Engineer: The target is a plasmid stabilization system protein from Methylococcaceae, possibly just one domain of it, and the binder is an antibody Fv.

Target sequence: MKFYFHPQAREELEQAIQFYKSQQAGLEKRFLEAVDDAITRVCRNPLIYRKIDESARKCRLLHFPYAVIFRLASEQIEIVAIMHIRRQPDYWKNRK

Starting Fv: VH: EVQLVESGGGLVQPGGSLRLSCAASEFYLDQYAMSWVRQAPGKGLEWVSVIYEKGKTYYADSVKGRFTISRDNSKNTLYLQMNSLRAEDTGVYYCARDLYTILKYWGQGTLVTVSS VL: DIQMTQSPSSLSASVGDRVTITCQASQDISNDLNWYQQKPGKAPKLLIFDSSLLRTGVPSRFSASGSGTDFTFTISSLQPEDIATYYCHQDKTVPQTFGQGTRLEIK

Where is the site?

Analyst: It spans the target's N-terminal strand, around F3 and Y4, and a helical surface including I17, K29, R30, L32, E33 and D36. Target residues have no prefix, H: and L: mark the heavy and light chains, and numbering is sequential along each chain. All structures and outcomes here are computed predictions, untested by experiment.

Engineer: Does H:Q31L, in CDR-H1, improve recognition of the target?

Analyst: No, predicted recognition worsens. H:Q31 lies against Y4 and F5, hydrogen-bonds to the F5 backbone, and reaches R10 through its own backbone. With leucine, no reliable pose emerges. The exposed strand edge probably needs a polar partner.

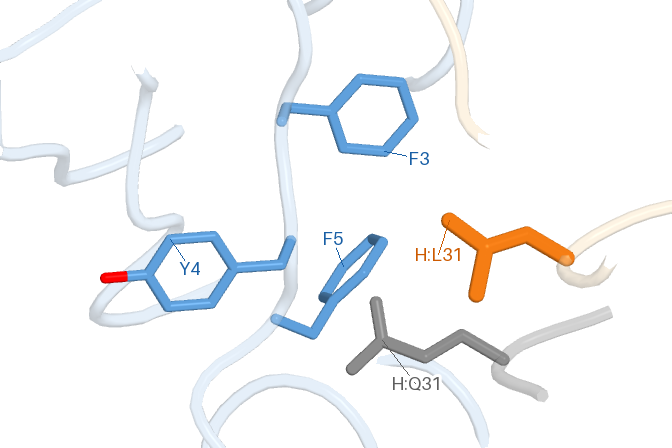
H:Q31L beside F3, Y4 and F5, with the old side chain gray, the new one orange and target residues blue. Each close-up shows one of several predicted models, with close polar atoms joined by dashes; the discussion ignores those that don't recur across predictions.

Engineer: Can L:L53Y, in CDR-L2, out-bind the incumbent?

Analyst: Yes, by a wide predicted margin, and it becomes the incumbent. Leucine rests against R30; tyrosine keeps that contact and adds a hydrogen bond. A flat aromatic ring suits arginine's guanidinium group, though this design cannot separate the ring's contribution from the hydroxyl's.

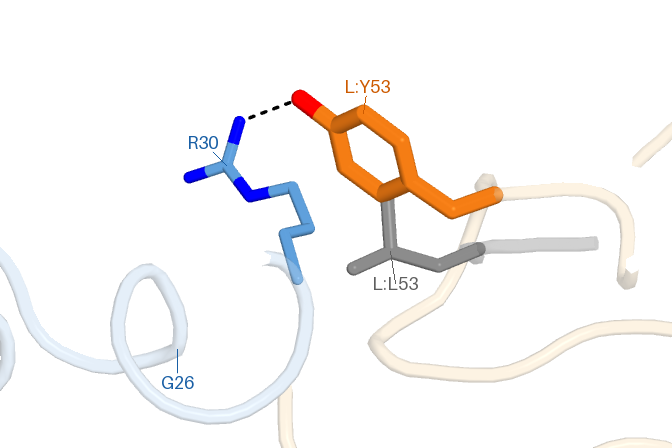
L:L53Y with G26 and R30.

Engineer: If we introduce L:D32A and L:D91N, should we expect improvement?

Analyst: No, expect a steep decline. These aspartates, in CDR-L1 and CDR-L3, both form salt bridges with K29, and the double variant has no dependable pose. Removing both charges plausibly leaves the lysine poorly compensated, but neither swap can be blamed alone.

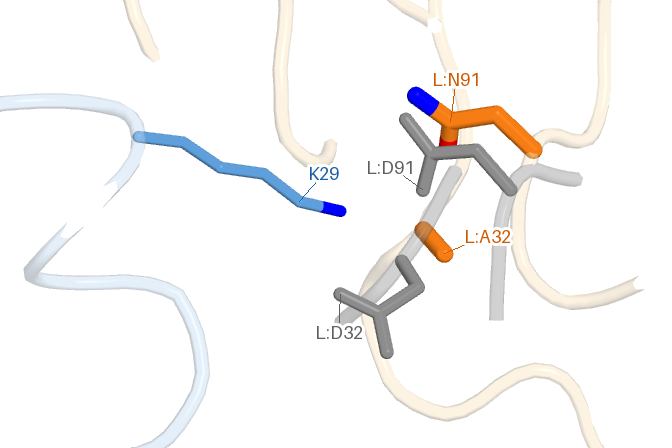
L:D32A and L:D91N around K29.

Engineer: Does H:L29V represent an improvement in binding?

Analyst: No, predicted binding is neither better nor worse. Neither side chain at this CDR-H1 position keeps in contact with the target, and the loop apparently tolerates the smaller one.

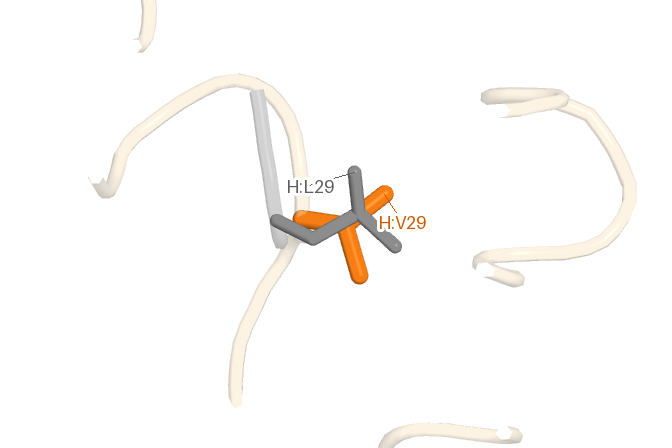
H:L29V, with no target residue close enough to draw.

Engineer: Is pairing H:T101I with L:S30E deleterious?

Analyst: Yes, it is predicted to be. H:T101 in CDR-H3 grazes K29, and L:S30 in CDR-L1 grazes A25. Neither replacement holds a contact, although L:D50 now leans on K29. Such small changes do not clearly explain the decline.

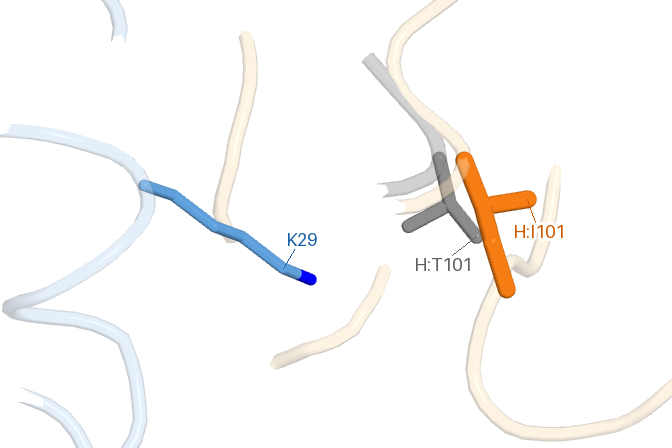
H:T101I near K29.

Engineer: Compared with the incumbent, which carries L:Y53, has an H:Q31L version improved binding?

Analyst: No, predicted binding declines sharply. Glutamine makes the same contacts with Y4, F5 and R10 as before, and leucine again yields no trustworthy pose. The light-chain gain does not rescue it, reinforcing the case for a hydrogen bond to the F5 backbone.

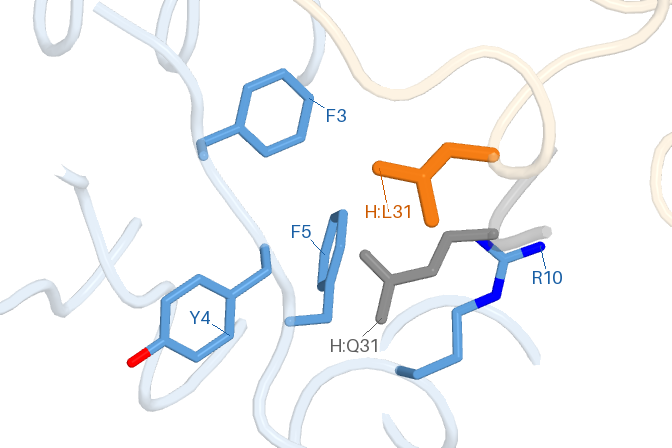
H:Q31L beside F3, Y4, F5 and R10.

Engineer: Do H:Y100I and L:Y53N together confer better recognition?

Analyst: No, modelled recognition is far worse. H:Y100 in CDR-H3 covers I17 and L32 and hydrogen-bonds to E14, while L:Y53 engages R30. With both replaced, the Fv has no convincing placement. Shorter side chains may fail to reach these partners, but their separate effects are unknown.

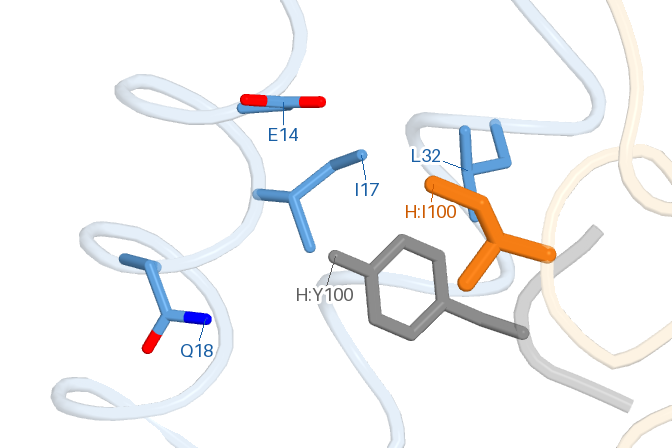
H:Y100I with E14, I17, Q18 and L32.

Engineer: Can H:Y28I out-bind the incumbent?

Analyst: No, it is predicted to fall short. This CDR-H1 tyrosine spans K2, F3 and Y4 and hydrogen-bonds to Q76. Isoleucine retains only K2 and Y4, and a contact gained between L:D50 and K29 does not compensate. The strand seems to prefer a broad ring with a polar tip.

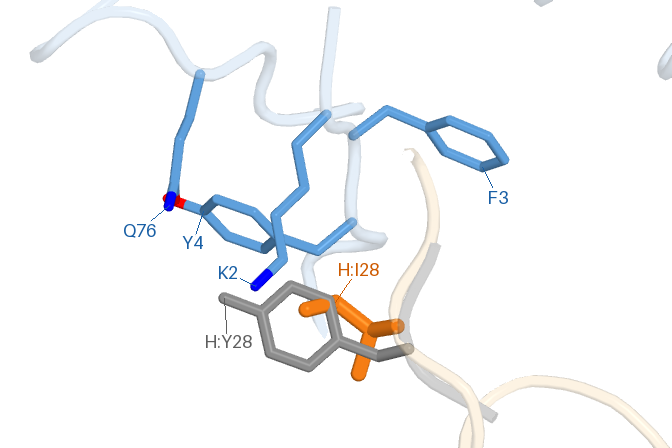
H:Y28I against K2, F3, Y4 and Q76.

Engineer: Should we expect improvement from H:L99E with L:F49L?

Analyst: No, expect a large decline. H:L99 in CDR-H3 sits against L32, and the framework residue L:F49 lies across K29, R30 and E33. The variant's pose is unresolved. A carboxylate near hydrophobic L32 and acidic E33 could be costly, as could losing the ring.

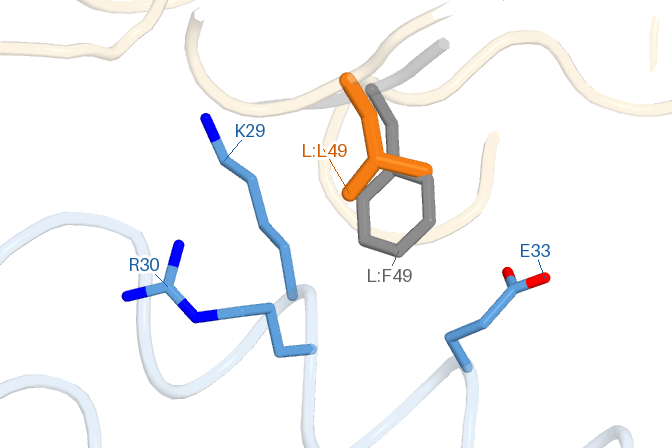
L:F49L with K29, R30 and E33.

Engineer: Is H:I102L plus L:Y53F an improvement?

Analyst: No, it is a predicted regression. Leucine at CDR-H3 position 102 still meets K29, as isoleucine does. Phenylalanine stays against R30 but lacks tyrosine's hydrogen bond. The contacts change little, and this design alone cannot say which swap matters.

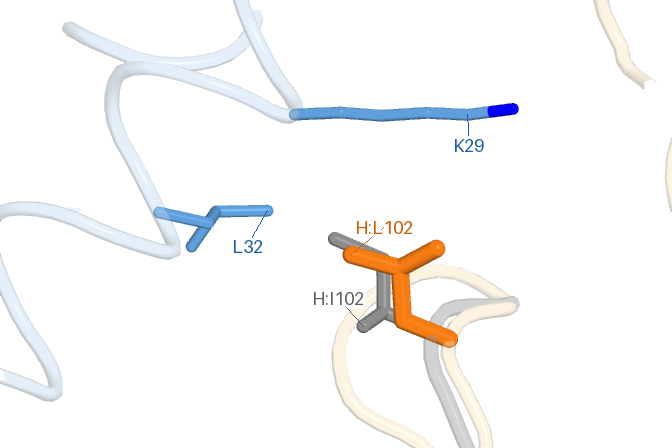
H:I102L near K29 and L32.

Engineer: Is L:D32S with L:R55K deleterious?

Analyst: No, it is predicted to be advantageous, and both swaps enter the incumbent. Position 32 gives up its salt bridge, with serine just brushing K29. At CDR-L2 position 55, arginine and lysine alike only skim E33. The contacts do not explain the gain, but K29 evidently can do without one of its acidic partners.

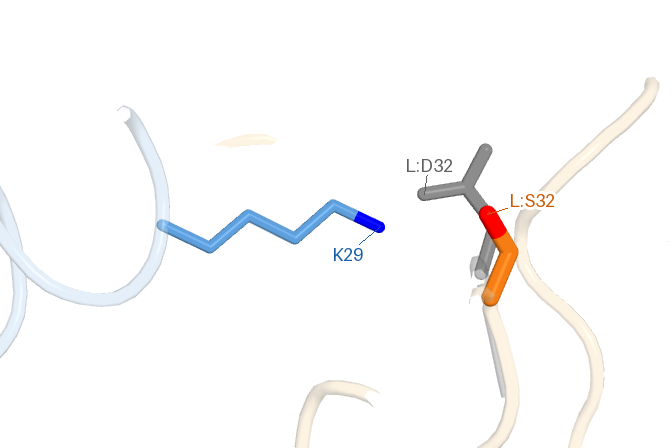
L:D32S beside K29.

Engineer: Against this incumbent, does H:Y100R with L:S51A bind better?

Analyst: No, predicted binding is on a par. H:Y100 here contacts I17, E28 and L32 and hydrogen-bonds to Q18. Arginine keeps L32 and forms a salt bridge with E14, while the like-charge approach of H:E53 to E14 disappears. Better electrostatics may offset the lost packing. Position 51 in CDR-L2 has no steady contact either way.

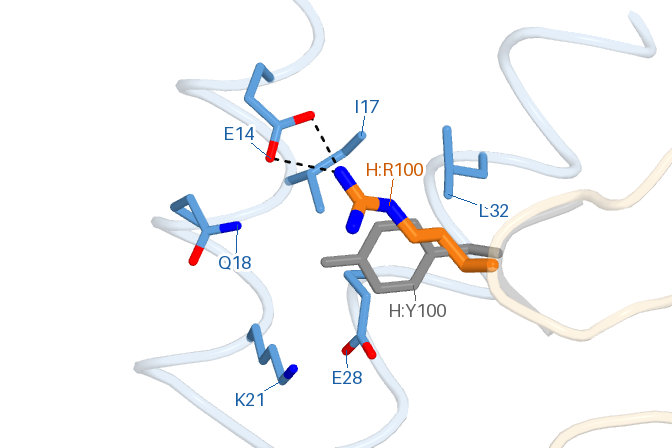
H:Y100R among E14, I17, Q18, K21, E28 and L32.

Engineer: Do H:Y100S and L:D91A improve recognition?

Analyst: No, predicted recognition worsens greatly. Serine loses I17 and Q18 and hardly reaches E28, K29 or L32, while alanine forfeits the K29 salt bridge. L:S32 gains a hydrogen bond to K29, but H:Y32, H:K104 and L:T56 lose contacts with F5, D36 and E33, respectively. Together the swaps seem to loosen the wider interface.

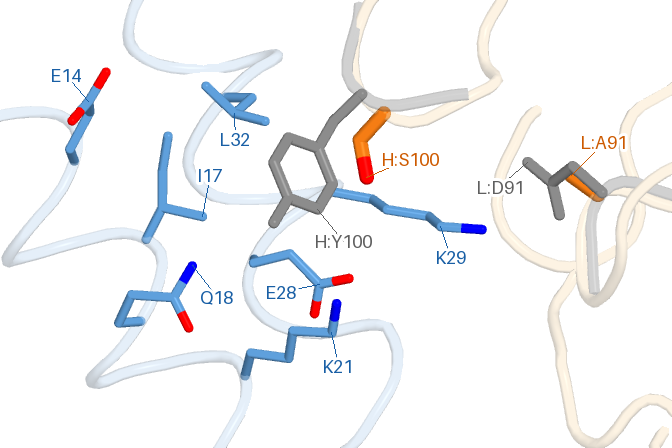
H:Y100S and L:D91A with nearby residues including I17, E28, K29 and L32.

Engineer: Can H:D98N, in CDR-H3, out-bind the incumbent?

Analyst: Yes, it is predicted to, and it takes over. Neither residue steadily touches the target, so the effect looks indirect. New packing joins H:Q31 to R10, H:L99 to D36 and H:Y100 to K29. H:Y32 leaves F5, H:K104 stops packing against D36, and H:E53 no longer crowds E14. Removing a negative charge may let the loop settle better near E33 and D36.

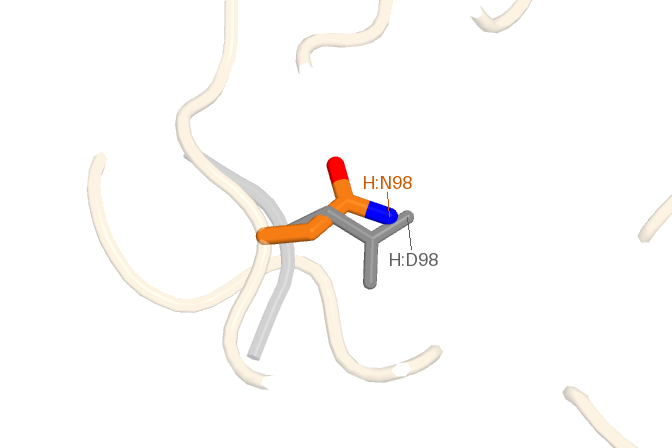
H:D98N, with no target residue within drawing range.

Engineer: If we introduce L:D91Y, should we expect improvement?

Analyst: No, expect a severe decline. The aspartate's salt bridge to K29 goes, and no credible pose remains. Tyrosine's bulk may contribute, but the asparagine and alanine variants also fare badly in their pairings, which suggests the charge matters.

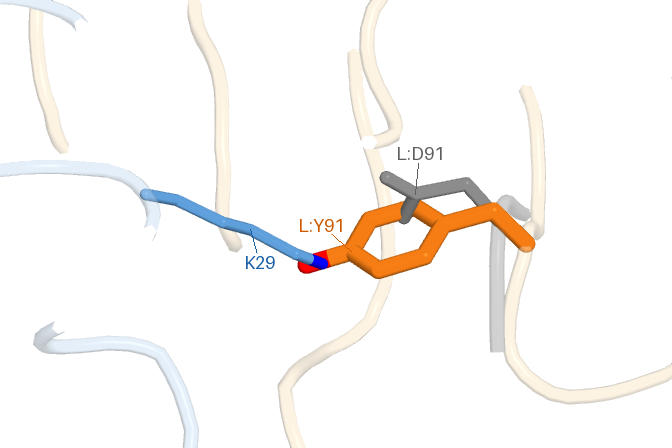
L:D91Y near K29, with the variant laid onto the earlier design's pose.

Engineer: Does H:F27E represent an improvement?

Analyst: No, a predicted regression. This CDR-H1 phenylalanine packs against F3, whereas glutamate only grazes K2 and F3. H:E26 also loses its hydrogen bonds to the K2 and F3 backbone, and H:Q31 its packing with F5. The ring probably holds the loop in register with the strand.

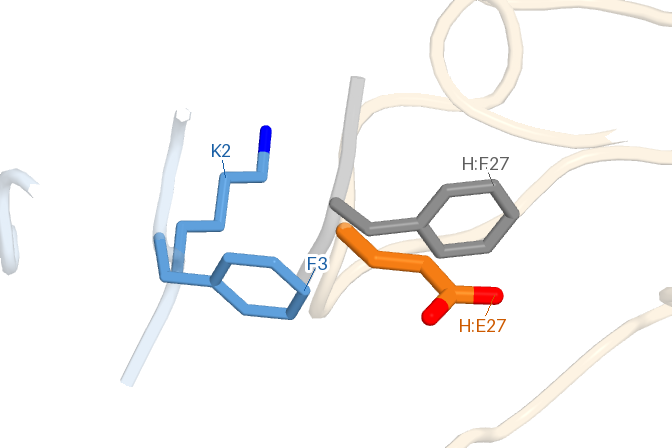
H:F27E beside K2 and F3.

Engineer: Is H:Y28I with H:R97N deleterious?

Analyst: Yes, strongly so in the prediction. Isoleucine keeps Y4 but loses K2, F3 and Q76, and asparagine in CDR-H3 drops arginine's salt bridge with D36. H:E26 gains packing with M1, but H:Q31 stops packing against Y4 and R10, and L:D50 against K29. H:Y28I alone costs less on an earlier incumbent, so the lost bridge probably adds to the damage.

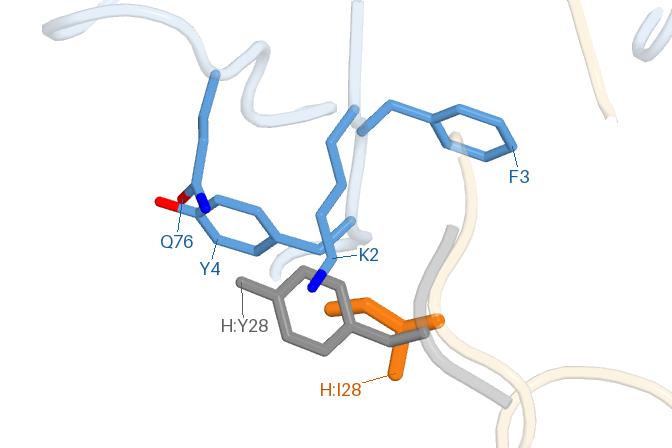
H:Y28I with K2, F3, Y4 and Q76.

Engineer: Compared with the incumbent, has L:Y53F alone improved binding?

Analyst: No, predicted binding is about level. The hydrogen bond to R30 goes and the packing stays, so the ring appears to supply most of tyrosine's advantage over leucine. That also makes H:I102L the likelier cause of the earlier paired regression.

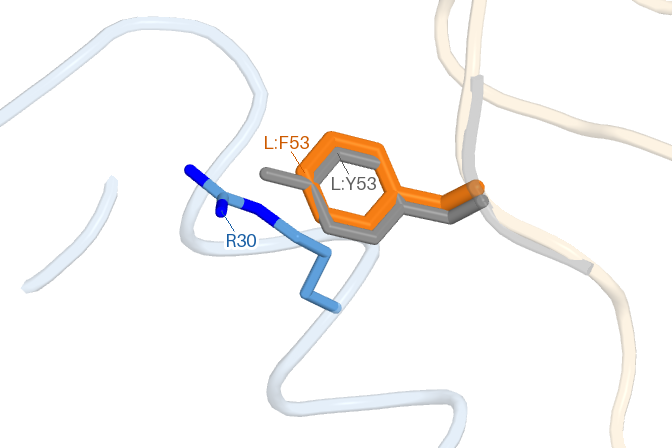
L:Y53F against R30.

Engineer: Which design comes out best overall?

Analyst: The one carrying L:L53Y, L:D32S, L:R55K and H:D98N. It is predicted to bind far better than the start, with a confidently modelled interface.

Final Fv: VH: EVQLVESGGGLVQPGGSLRLSCAASEFYLDQYAMSWVRQAPGKGLEWVSVIYEKGKTYYADSVKGRFTISRDNSKNTLYLQMNSLRAEDTGVYYCARNLYTILKYWGQGTLVTVSS VL: DIQMTQSPSSLSASVGDRVTITCQASQDISNSLNWYQQKPGKAPKLLIFDSSYLKTGVPSRFSASGSGTDFTFTISSLQPEDIATYYCHQDKTVPQTFGQGTRLEIK

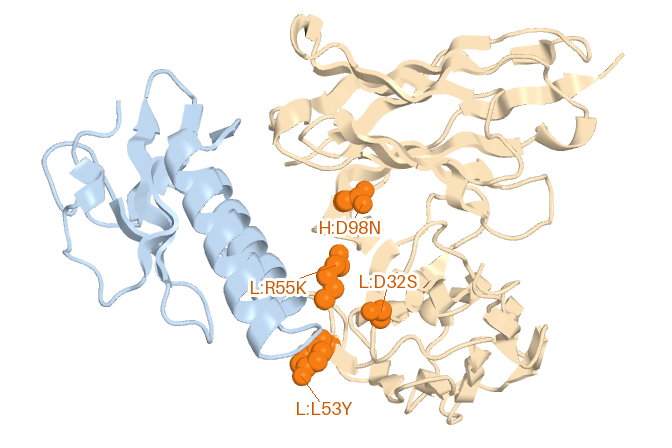
The final complex, with the target pale blue, the binder pale orange and side chains that differ from the start as orange spheres.

Engineer: What does this target want from a binder?

Analyst: Along the N-terminal strand, the predictions favor aromatic rings at H:27 and H:28, with backbone hydrogen bonds supplied by H:E26 and H:Q31. Leucine at H:31, glutamate at H:27 and isoleucine at H:28 each set the design back.

On the helical surface, they favor an aromatic ring at L:53 against R30, with the hydroxyl optional, and an aspartate at L:91 facing K29. Serine suffices at L:32, where it hydrogen-bonds to K29 in the final model. H:100 seems to need a long side chain reaching L32, either tyrosine or arginine. Positive H:R97 and H:K104 complement the acidic patch of E33 and D36, and neutral asparagine is preferred to aspartate at H:98.

H:L99, H:I102 and L:F49 are worth keeping for their packing, though that evidence comes from paired swaps. The changes to avoid are those that shrink the aromatic contacts, remove polar partners from the strand edge, or take away the charges at L:91 and H:97.